Mutating a minibinder against a Methylocystis plasmid stabilization protein

The target was a plasmid stabilization protein from Methylocystis.

Target sequence: MIVRYARRAERDLAFILSYLAARSPAGARQVAAHLQASIEFIAENPGGGMATRNPRLFVKVVPKYPYKIFYRLHEQVVEIVHIRHSSRRPWLK

Starting binder sequence: MNIVEIIEKIVKENSIETLIKIAEKMIKKHEGENKKLKKEILKKIKKVKDPKRKKELLEILLIMLAMTAKNQ

Backbone model:
């Protein structure tokens, strides 16, 4: 499927990576790689995420890092809606 | 080779001046509100005095631009 970033998701990505780069450029690269891999997984497996309480919105937990990718599915497009830092990891423990 | 590895190679092989030009071209292709945000990020990077740090920040900006450049 084709991947598109919503305006909010692009801002989220810019903020996350800029914040990390100021502290650890290597850490920022690793997080970027995991985010990209998760987005590619969504594009190849659009039904593989979890539905949220909003039936139009799905979430993918990023392996190893405390991030969630929220997305919507359209006919041939995966729309990345926003990316959030997870303050808790009950699903990953 | 993934996007991060591709950008790492480009950063290693090019000068700061060239990397800034690449970032400017990628930002120019964007439209709307996020274009201004990306321009502001690049402007702040240009003000960084330490060349090593400037190049590290340029790498992260280029990764972000590459990740969001799909199918305009």
């Amino acid at each position: 499927m084709i991947v598109r970033y919503a305006r909010r998701a692009e801002r989220d990505l810019a903020f996350i990576l800029s914040y990390l780069a100021a502290r650890s450029p290597a850490g920022a690269r690793q997080v970027a790689a995991h985010l990209q891999a998760s987005i590619e997984f969504i594009a190849e497996n659009p039904g593989g995420g979890m539905a949220t309480r909003n039936p139009r919105l799905f979430v993918k937990v990023v392996p190893k890092y405390p991030y969630k990718i929220f997305y919507r599915l359209h006919e041939q497009v995966v729309e990345i809606v926003h990316i959030r830092h997870s303050s808790r990891r009950p699903w990953l423990k | 080779m993934n996007i991060v590895e591709i950008i790492e190679k480009i950063v290693k092989e090019n000068s700061i001046e060239t990397l800034i030009k690449i970032a400017e071209k990628m930002i120019k292709k964007h439209e709307g509100e996020n274009k201004k945000l990306k321009k502001e990020i690049l402007k702040k990077i240009k003000k960084v005095k330490d060349p090593k740090r400037k190049k590290e920040l340029l790498e992260i900006l280029l990764i972000m631009l590459a990740m969001t450049a799909k199918n305009q």

Every structure and binding outcome described here came from computation, and none was measured in an experiment.

Round 1 evaluated Asn34Gln and Thr68Leu in the starting binder, which served as the template, and the predicted effect was neutral. Asn34, in helix 3, had hydrogen bonded to target Glu10 and the backbone of target Arg7, while the longer glutamine only rested against them. In helix 4, Leu68 kept threonine's contacts with target Tyr5 and Glu10 and also reached target Leu13. Added packing may have offset the lost hydrogen bonds. Neither mutation was kept.

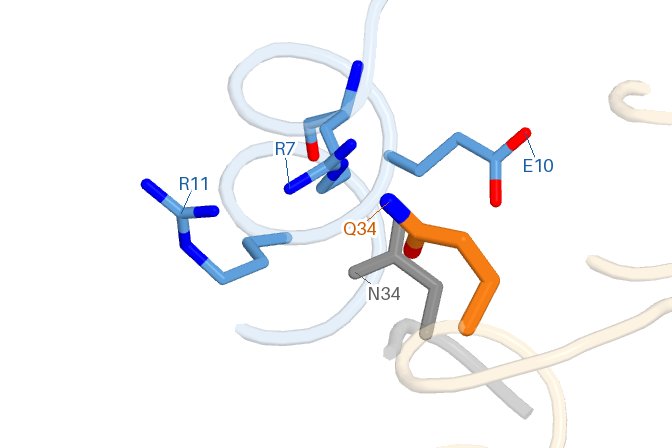
Asn34Gln near target Arg7, Glu10 and Arg11, with the old side chain gray, the new one orange and target residues blue. The close-ups each come from a single predicted structure, whose polar contacts are dashed; the text goes by what most predictions agree on, which may be fewer bonds.

In round 2, the binder carrying Glu8Trp and Ile60Leu was computed to bind far less well than the template. Glu8, in helix 1, had formed a salt bridge with target Arg29, which tryptophan hardly reached. Ile60, in helix 4, had lain against target Leu17, Ala21, Ala28 and Arg29, whereas leucine met only the two alanines. Both mutations removed contacts, so either could have been responsible.

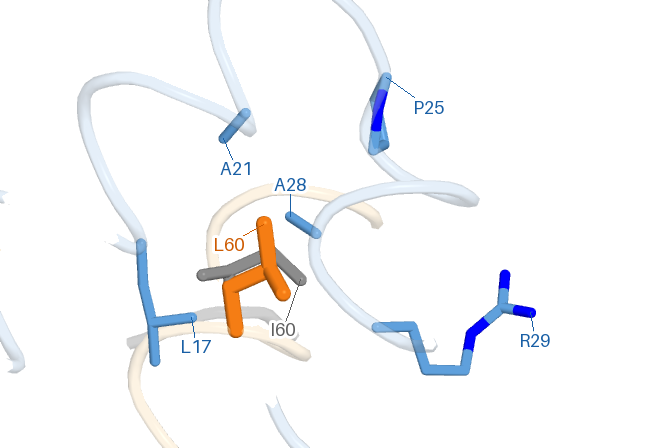
Ile60Leu among target Leu17, Ala21, Ala28 and Arg29.

The round 3 variant, Leu65Pro with Thr68Ser, was a much weaker predicted binder than the template. It could not be placed reliably on the target, so there were no new contacts to read. Leu65 had made no consistent target contact, but it sat within helix 4. Proline lacks the backbone amide hydrogen that a helix needs, which made a distorted helix a plausible cause.

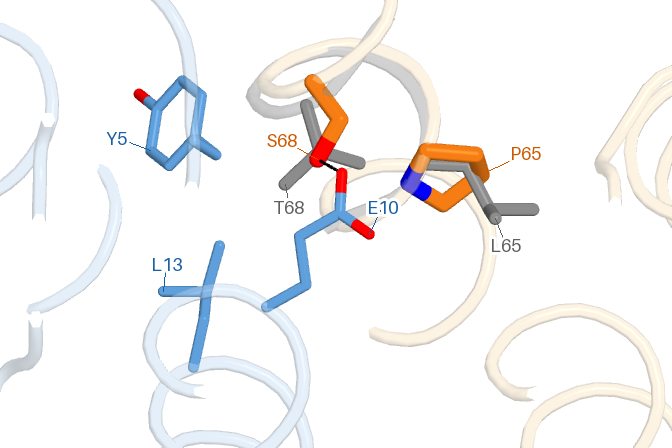
Thr68Ser and Leu65Pro with target Tyr5, Glu10 and Leu13.

For His30Asn with Asn71Trp in round 4, the computed call was no difference. Both positions lay in loops. Residue 30 only grazed target Glu10 before and after, while Trp71 turned a marginal contact with target Ile2 into proper packing. Elsewhere, binder Leu37 gained target Phe15 and binder Glu8 lost its salt bridge to target Arg29, so gains and losses may have cancelled. The template was unchanged.

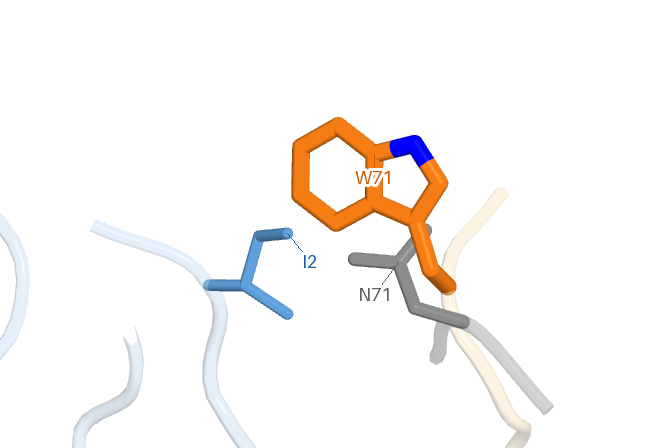
Asn71Trp beside target Ile2.

Modeling in round 5 suggested that, with Lys70Leu, the binder retained its affinity. Neither side chain at this loop position made a lasting target contact, so the added hydrophobic surface apparently had nothing to bury against. The mutation was not kept.

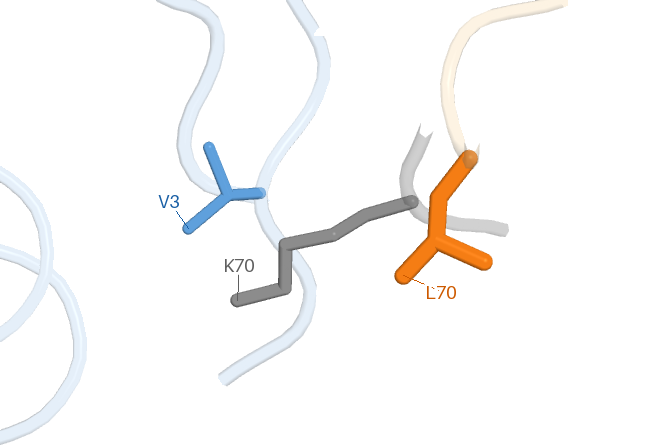
Lys70Leu shown with target Val3.

When Asn34Tyr and Asn71Trp were made in round 6, predicted binding went down. Tyr34 hydrogen bonded to the backbone of target Arg7 and Arg8 and lay against target Arg7, Glu10 and Arg11, but it gave up asparagine's hydrogen bond to that glutamate. Trp71 found no stable partner this time. The ring's extra contacts may have been a poor trade for that hydrogen bond, though the two mutations were not separated.

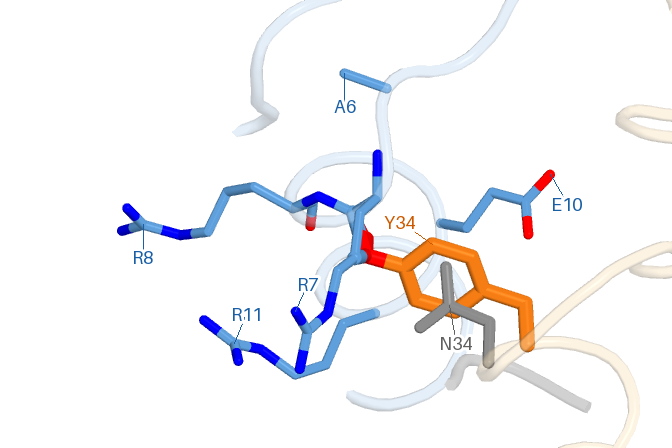
Asn34Tyr near target Arg7, Arg8, Glu10 and Arg11.

Round 7 evaluated Asn34Trp alone, and the prediction was unfavorable. Tryptophan kept the hydrogen bond to the backbone of target Arg7 but lost target Glu10. It also settled against target Arg11, which binder Leu37 no longer touched. Since glutamine had lost the glutamate hydrogen bond in a neutral pair, aromatic bulk at this polar site was probably part of the cost.

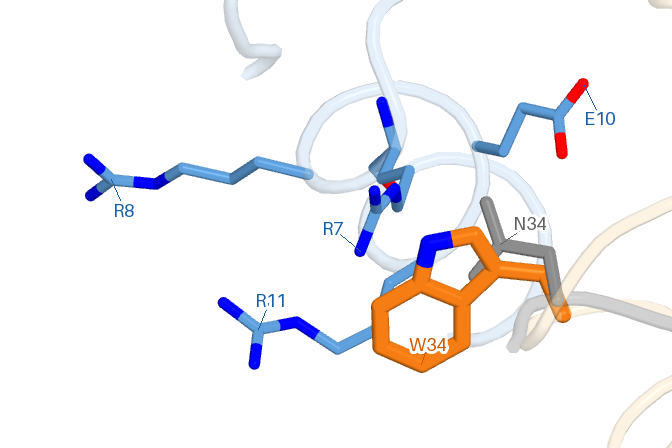
Asn34Trp with target Arg7, Arg8, Glu10 and Arg11.

In round 8, the binder carrying Arg53Tyr was computed to bind more favorably than the template. Arg53, in helix 4, had only brushed target Ala22, whereas tyrosine packed against target Pro25. Aromatic rings sit well on proline, which likely suited this small nonpolar patch better than a flexible, charged side chain did. The gain came despite the loss of a salt bridge between binder Glu33 and target Arg7. This variant became the template.

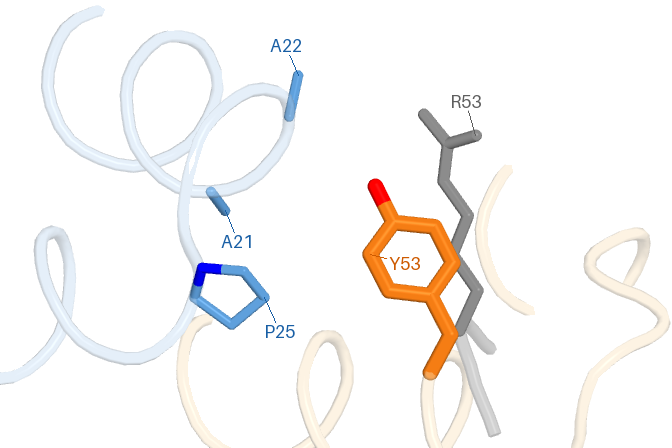
Arg53Tyr beside target Ala21, Ala22 and Pro25.

The round 9 variant, Val4Lys with Leu57Gln, was a far weaker predicted binder than the new template. Val4, in helix 1, had touched target Arg29 and Ala33, and lysine held neither. In helix 4, Gln57 stayed on target Ala21 and added a hydrogen bond to its backbone, but binder Tyr53 came off target Pro25. The new polar bond seemingly could not repay the lost packing.

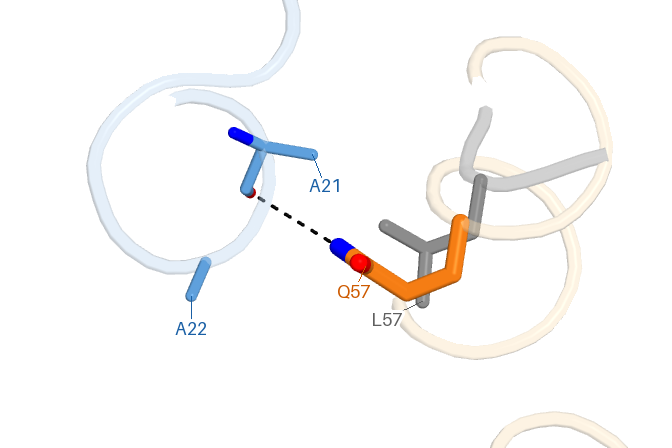
Leu57Gln next to target Ala21 and Ala22.

For Ser15Pro with Ile60Val in round 10, the computed verdict was no change. Loop residue 15 stayed out of the interface. Val60 kept target Leu17, Ala21 and Ala28, and binder Ile63 took over the contact with target Arg29. Valine shares isoleucine's beta branching, which may explain why it preserved more packing than leucine had. Neither mutation was carried forward.

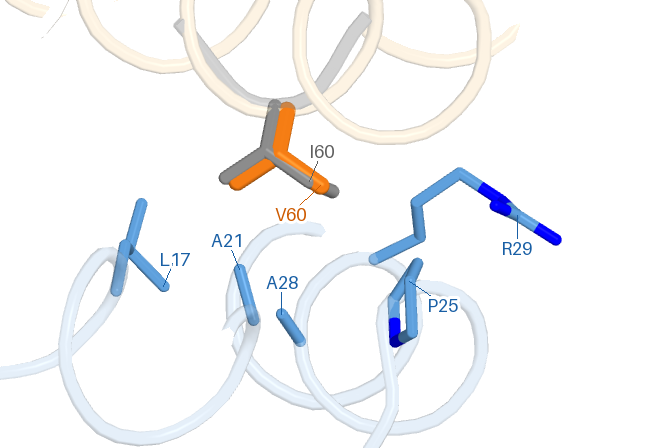
Ile60Val among target Leu17, Ala21, Ala28 and Arg29.

Modeling in round 11 suggested that, with Glu56Gln and Met67Arg in helix 4, the binder lost a great deal of affinity. Met67 had nestled against target Leu13, Leu35 and Gln36. Arginine instead lay on target Val3 and Tyr5 and paired with target Glu40, while residue 56 moved from target Pro25 to hydrogen bond with target Arg29. The whole binder shifted, pulling its Ile60 off target Ala21 and Ala28, perhaps because methionine's largely hydrophobic site could not accept a charge.

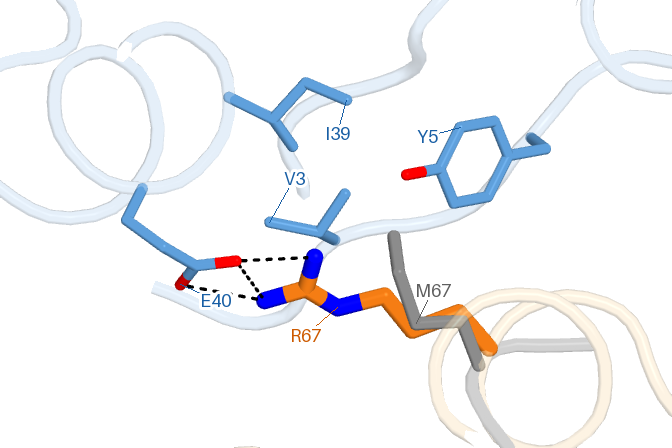
Met67Arg with target Val3, Tyr5 and Glu40, with the old binder overlaid on the new pose.

When Ile3Thr and Met67Glu were made in round 12, predicted binding fell sharply. In helix 1, Thr3 lost isoleucine's contact with target Gln36. Glu67 left methionine's site for target Val3 and Tyr5, and the binder shifted again, bringing its Glu8 near the like charge of target Glu40. Similar behavior with opposite charges suggested that position 67 needed a nonpolar side chain, although neither was tested alone.

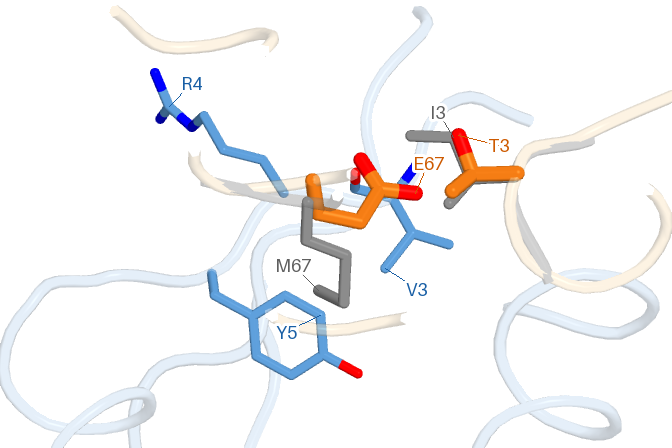
Met67Glu and Ile3Thr with target Val3, Arg4 and Tyr5, with the old binder overlaid on the new pose.

Round 13 evaluated Ile60Val with Asn71Asp, and the prediction was neutral. Val60 traded target Arg29 for target Pro25, and binder Ile63 again covered the arginine. In this template, Asn71 had touched target Arg4 and hydrogen bonded to target Glu10 and the backbone of target Tyr5. Aspartate lost all of this, hinting that these loop contacts contributed little. The template stood.

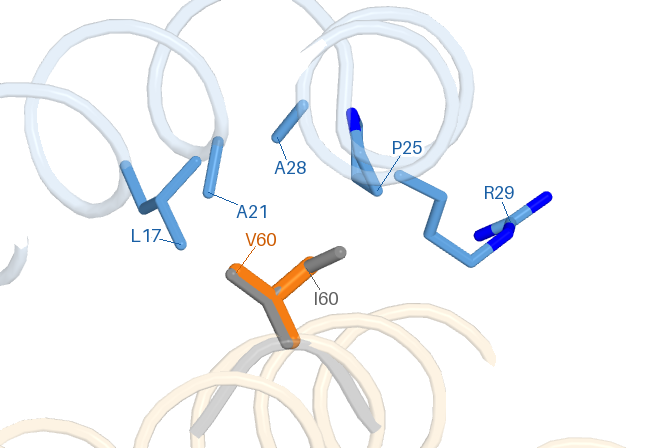
Ile60Val near target Leu17, Ala21, Pro25 and Ala28.

In round 14, the binder carrying Thr68Lys was computed to bind much less favorably than the template. Lysine formed a salt bridge with target Glu10 but lost threonine's packing on target Tyr5. Meanwhile, binder Lys38 lost its own bridge to that glutamate, and binder Met64 came off target Leu13. The long side chain appeared merely to replace an existing ion pair while disturbing the packing nearby.

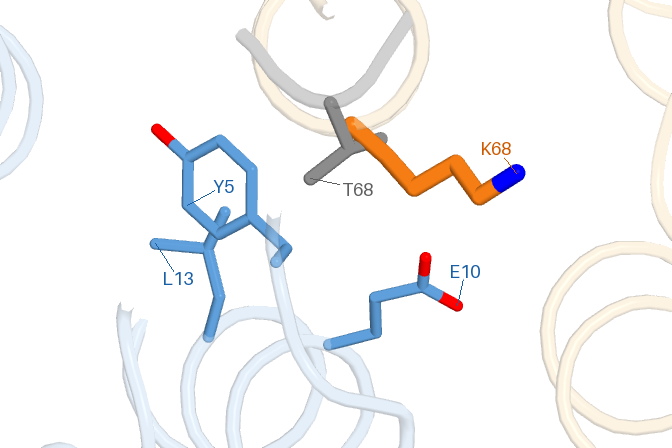
Thr68Lys with target Tyr5, Glu10 and Leu13.

The round 15 variant, Leu37His with Leu57Tyr, was a weaker predicted binder than the template. Leu37, in helix 3, had leaned on target Arg11, and histidine only skimmed that residue and target Ala14. Tyr57 still met target Ala21, but binder Tyr53 lost target Pro25. That had also happened in the Gln57 variant, so Leu57 may have helped position the ring one helical turn away.

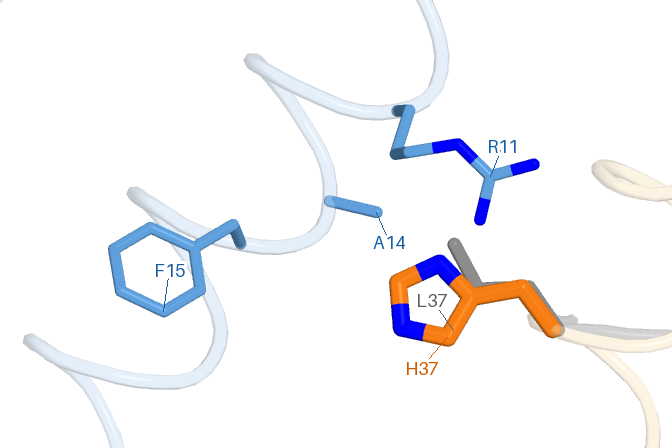
Leu37His near target Arg11, Ala14 and Phe15.

For Met64Glu in round 16, the computed call was far worse. Glutamate, in helix 4, still lay against target Leu13 and Ala14, as methionine had, but these nonpolar residues offered a carboxylate no partner. The cost of stripping water from that charge was the likely cause. Binder Val4, Tyr53 and Leu57 also lost their respective contacts with target Ala33, Pro25 and Ala21.

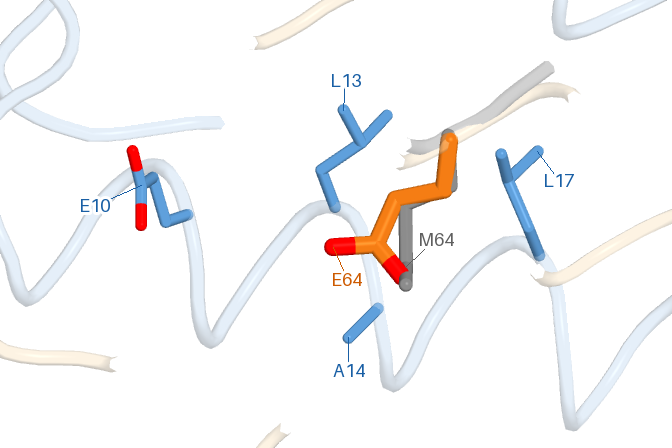
Met64Glu among target Glu10, Leu13, Ala14 and Leu17.

Modeling in round 17 suggested that, with Ile3Pro and Thr68Ser, the binder gained affinity. Pro3 still touched target Gln36, and Ser68 still touched target Tyr5 and Glu10, so their own contacts did not explain the gain. Nearby, binder Asn2 and Val4 gained packing on target Gln36, and binder His30 hydrogen bonded to target Glu10. Proline is well tolerated at the start of a helix and may have settled helix 1, though neither mutation could be credited alone. Serine's acceptance here also pointed to Leu65Pro as the problem in round 3. Pro3 and Ser68 were both kept.

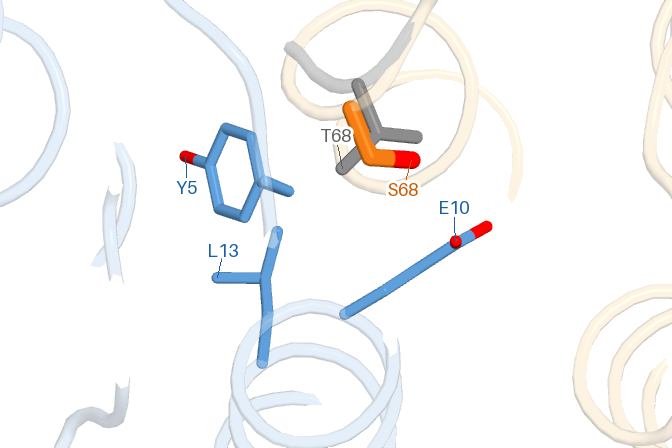
Thr68Ser beside target Tyr5, Glu10 and Leu13.

The best design overall carried Ile3Pro, Arg53Tyr and Thr68Ser. It was predicted to bind better than the starting design, with a confidently modeled interface.

Final binder sequence: MNPVEIIEKIVKENSIETLIKIAEKMIKKHEGENKKLKKEILKKIKKVKDPKYKKELLEILLIMLAMSAKNQ

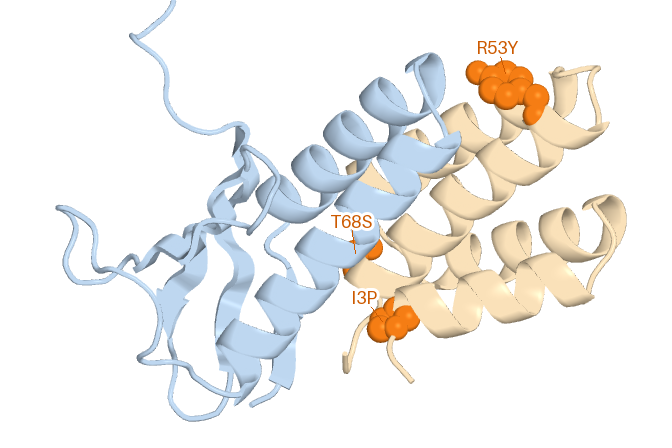
The final complex, with the target pale blue, the binder pale orange and the side chains that differ from the start as orange spheres.

Against this target, the predictions favored a largely nonpolar stripe along binder helix 4. It comprised an aromatic ring at 53 on target Pro25, leucine at 57 on target Ala21, isoleucine or valine at 60 on target Leu17, Ala21 and Ala28, and methionines at 64 and 67 around target Leu13. Position 68 accepted serine, threonine or, in one neutral pair, leucine. In helix 1, the best model placed compact nonpolar residues at 3 and 4 against target Ala33 and Gln36.

Around that stripe, the favored design offered polar partners: binder His30, Asn34 and Lys38 for target Glu10, binder Glu33 for target Arg11, and binder Glu8 and Glu59 for target Arg29. The predictions disfavored glutamate at 64, lysine at 68 and tryptophan at 34, each tested alone. Paired mutations also argued against either charge at 67, proline within helix 4, and replacing Leu57. A new salt bridge or hydrogen bond did not improve predicted binding when it came at the expense of the stripe's packing.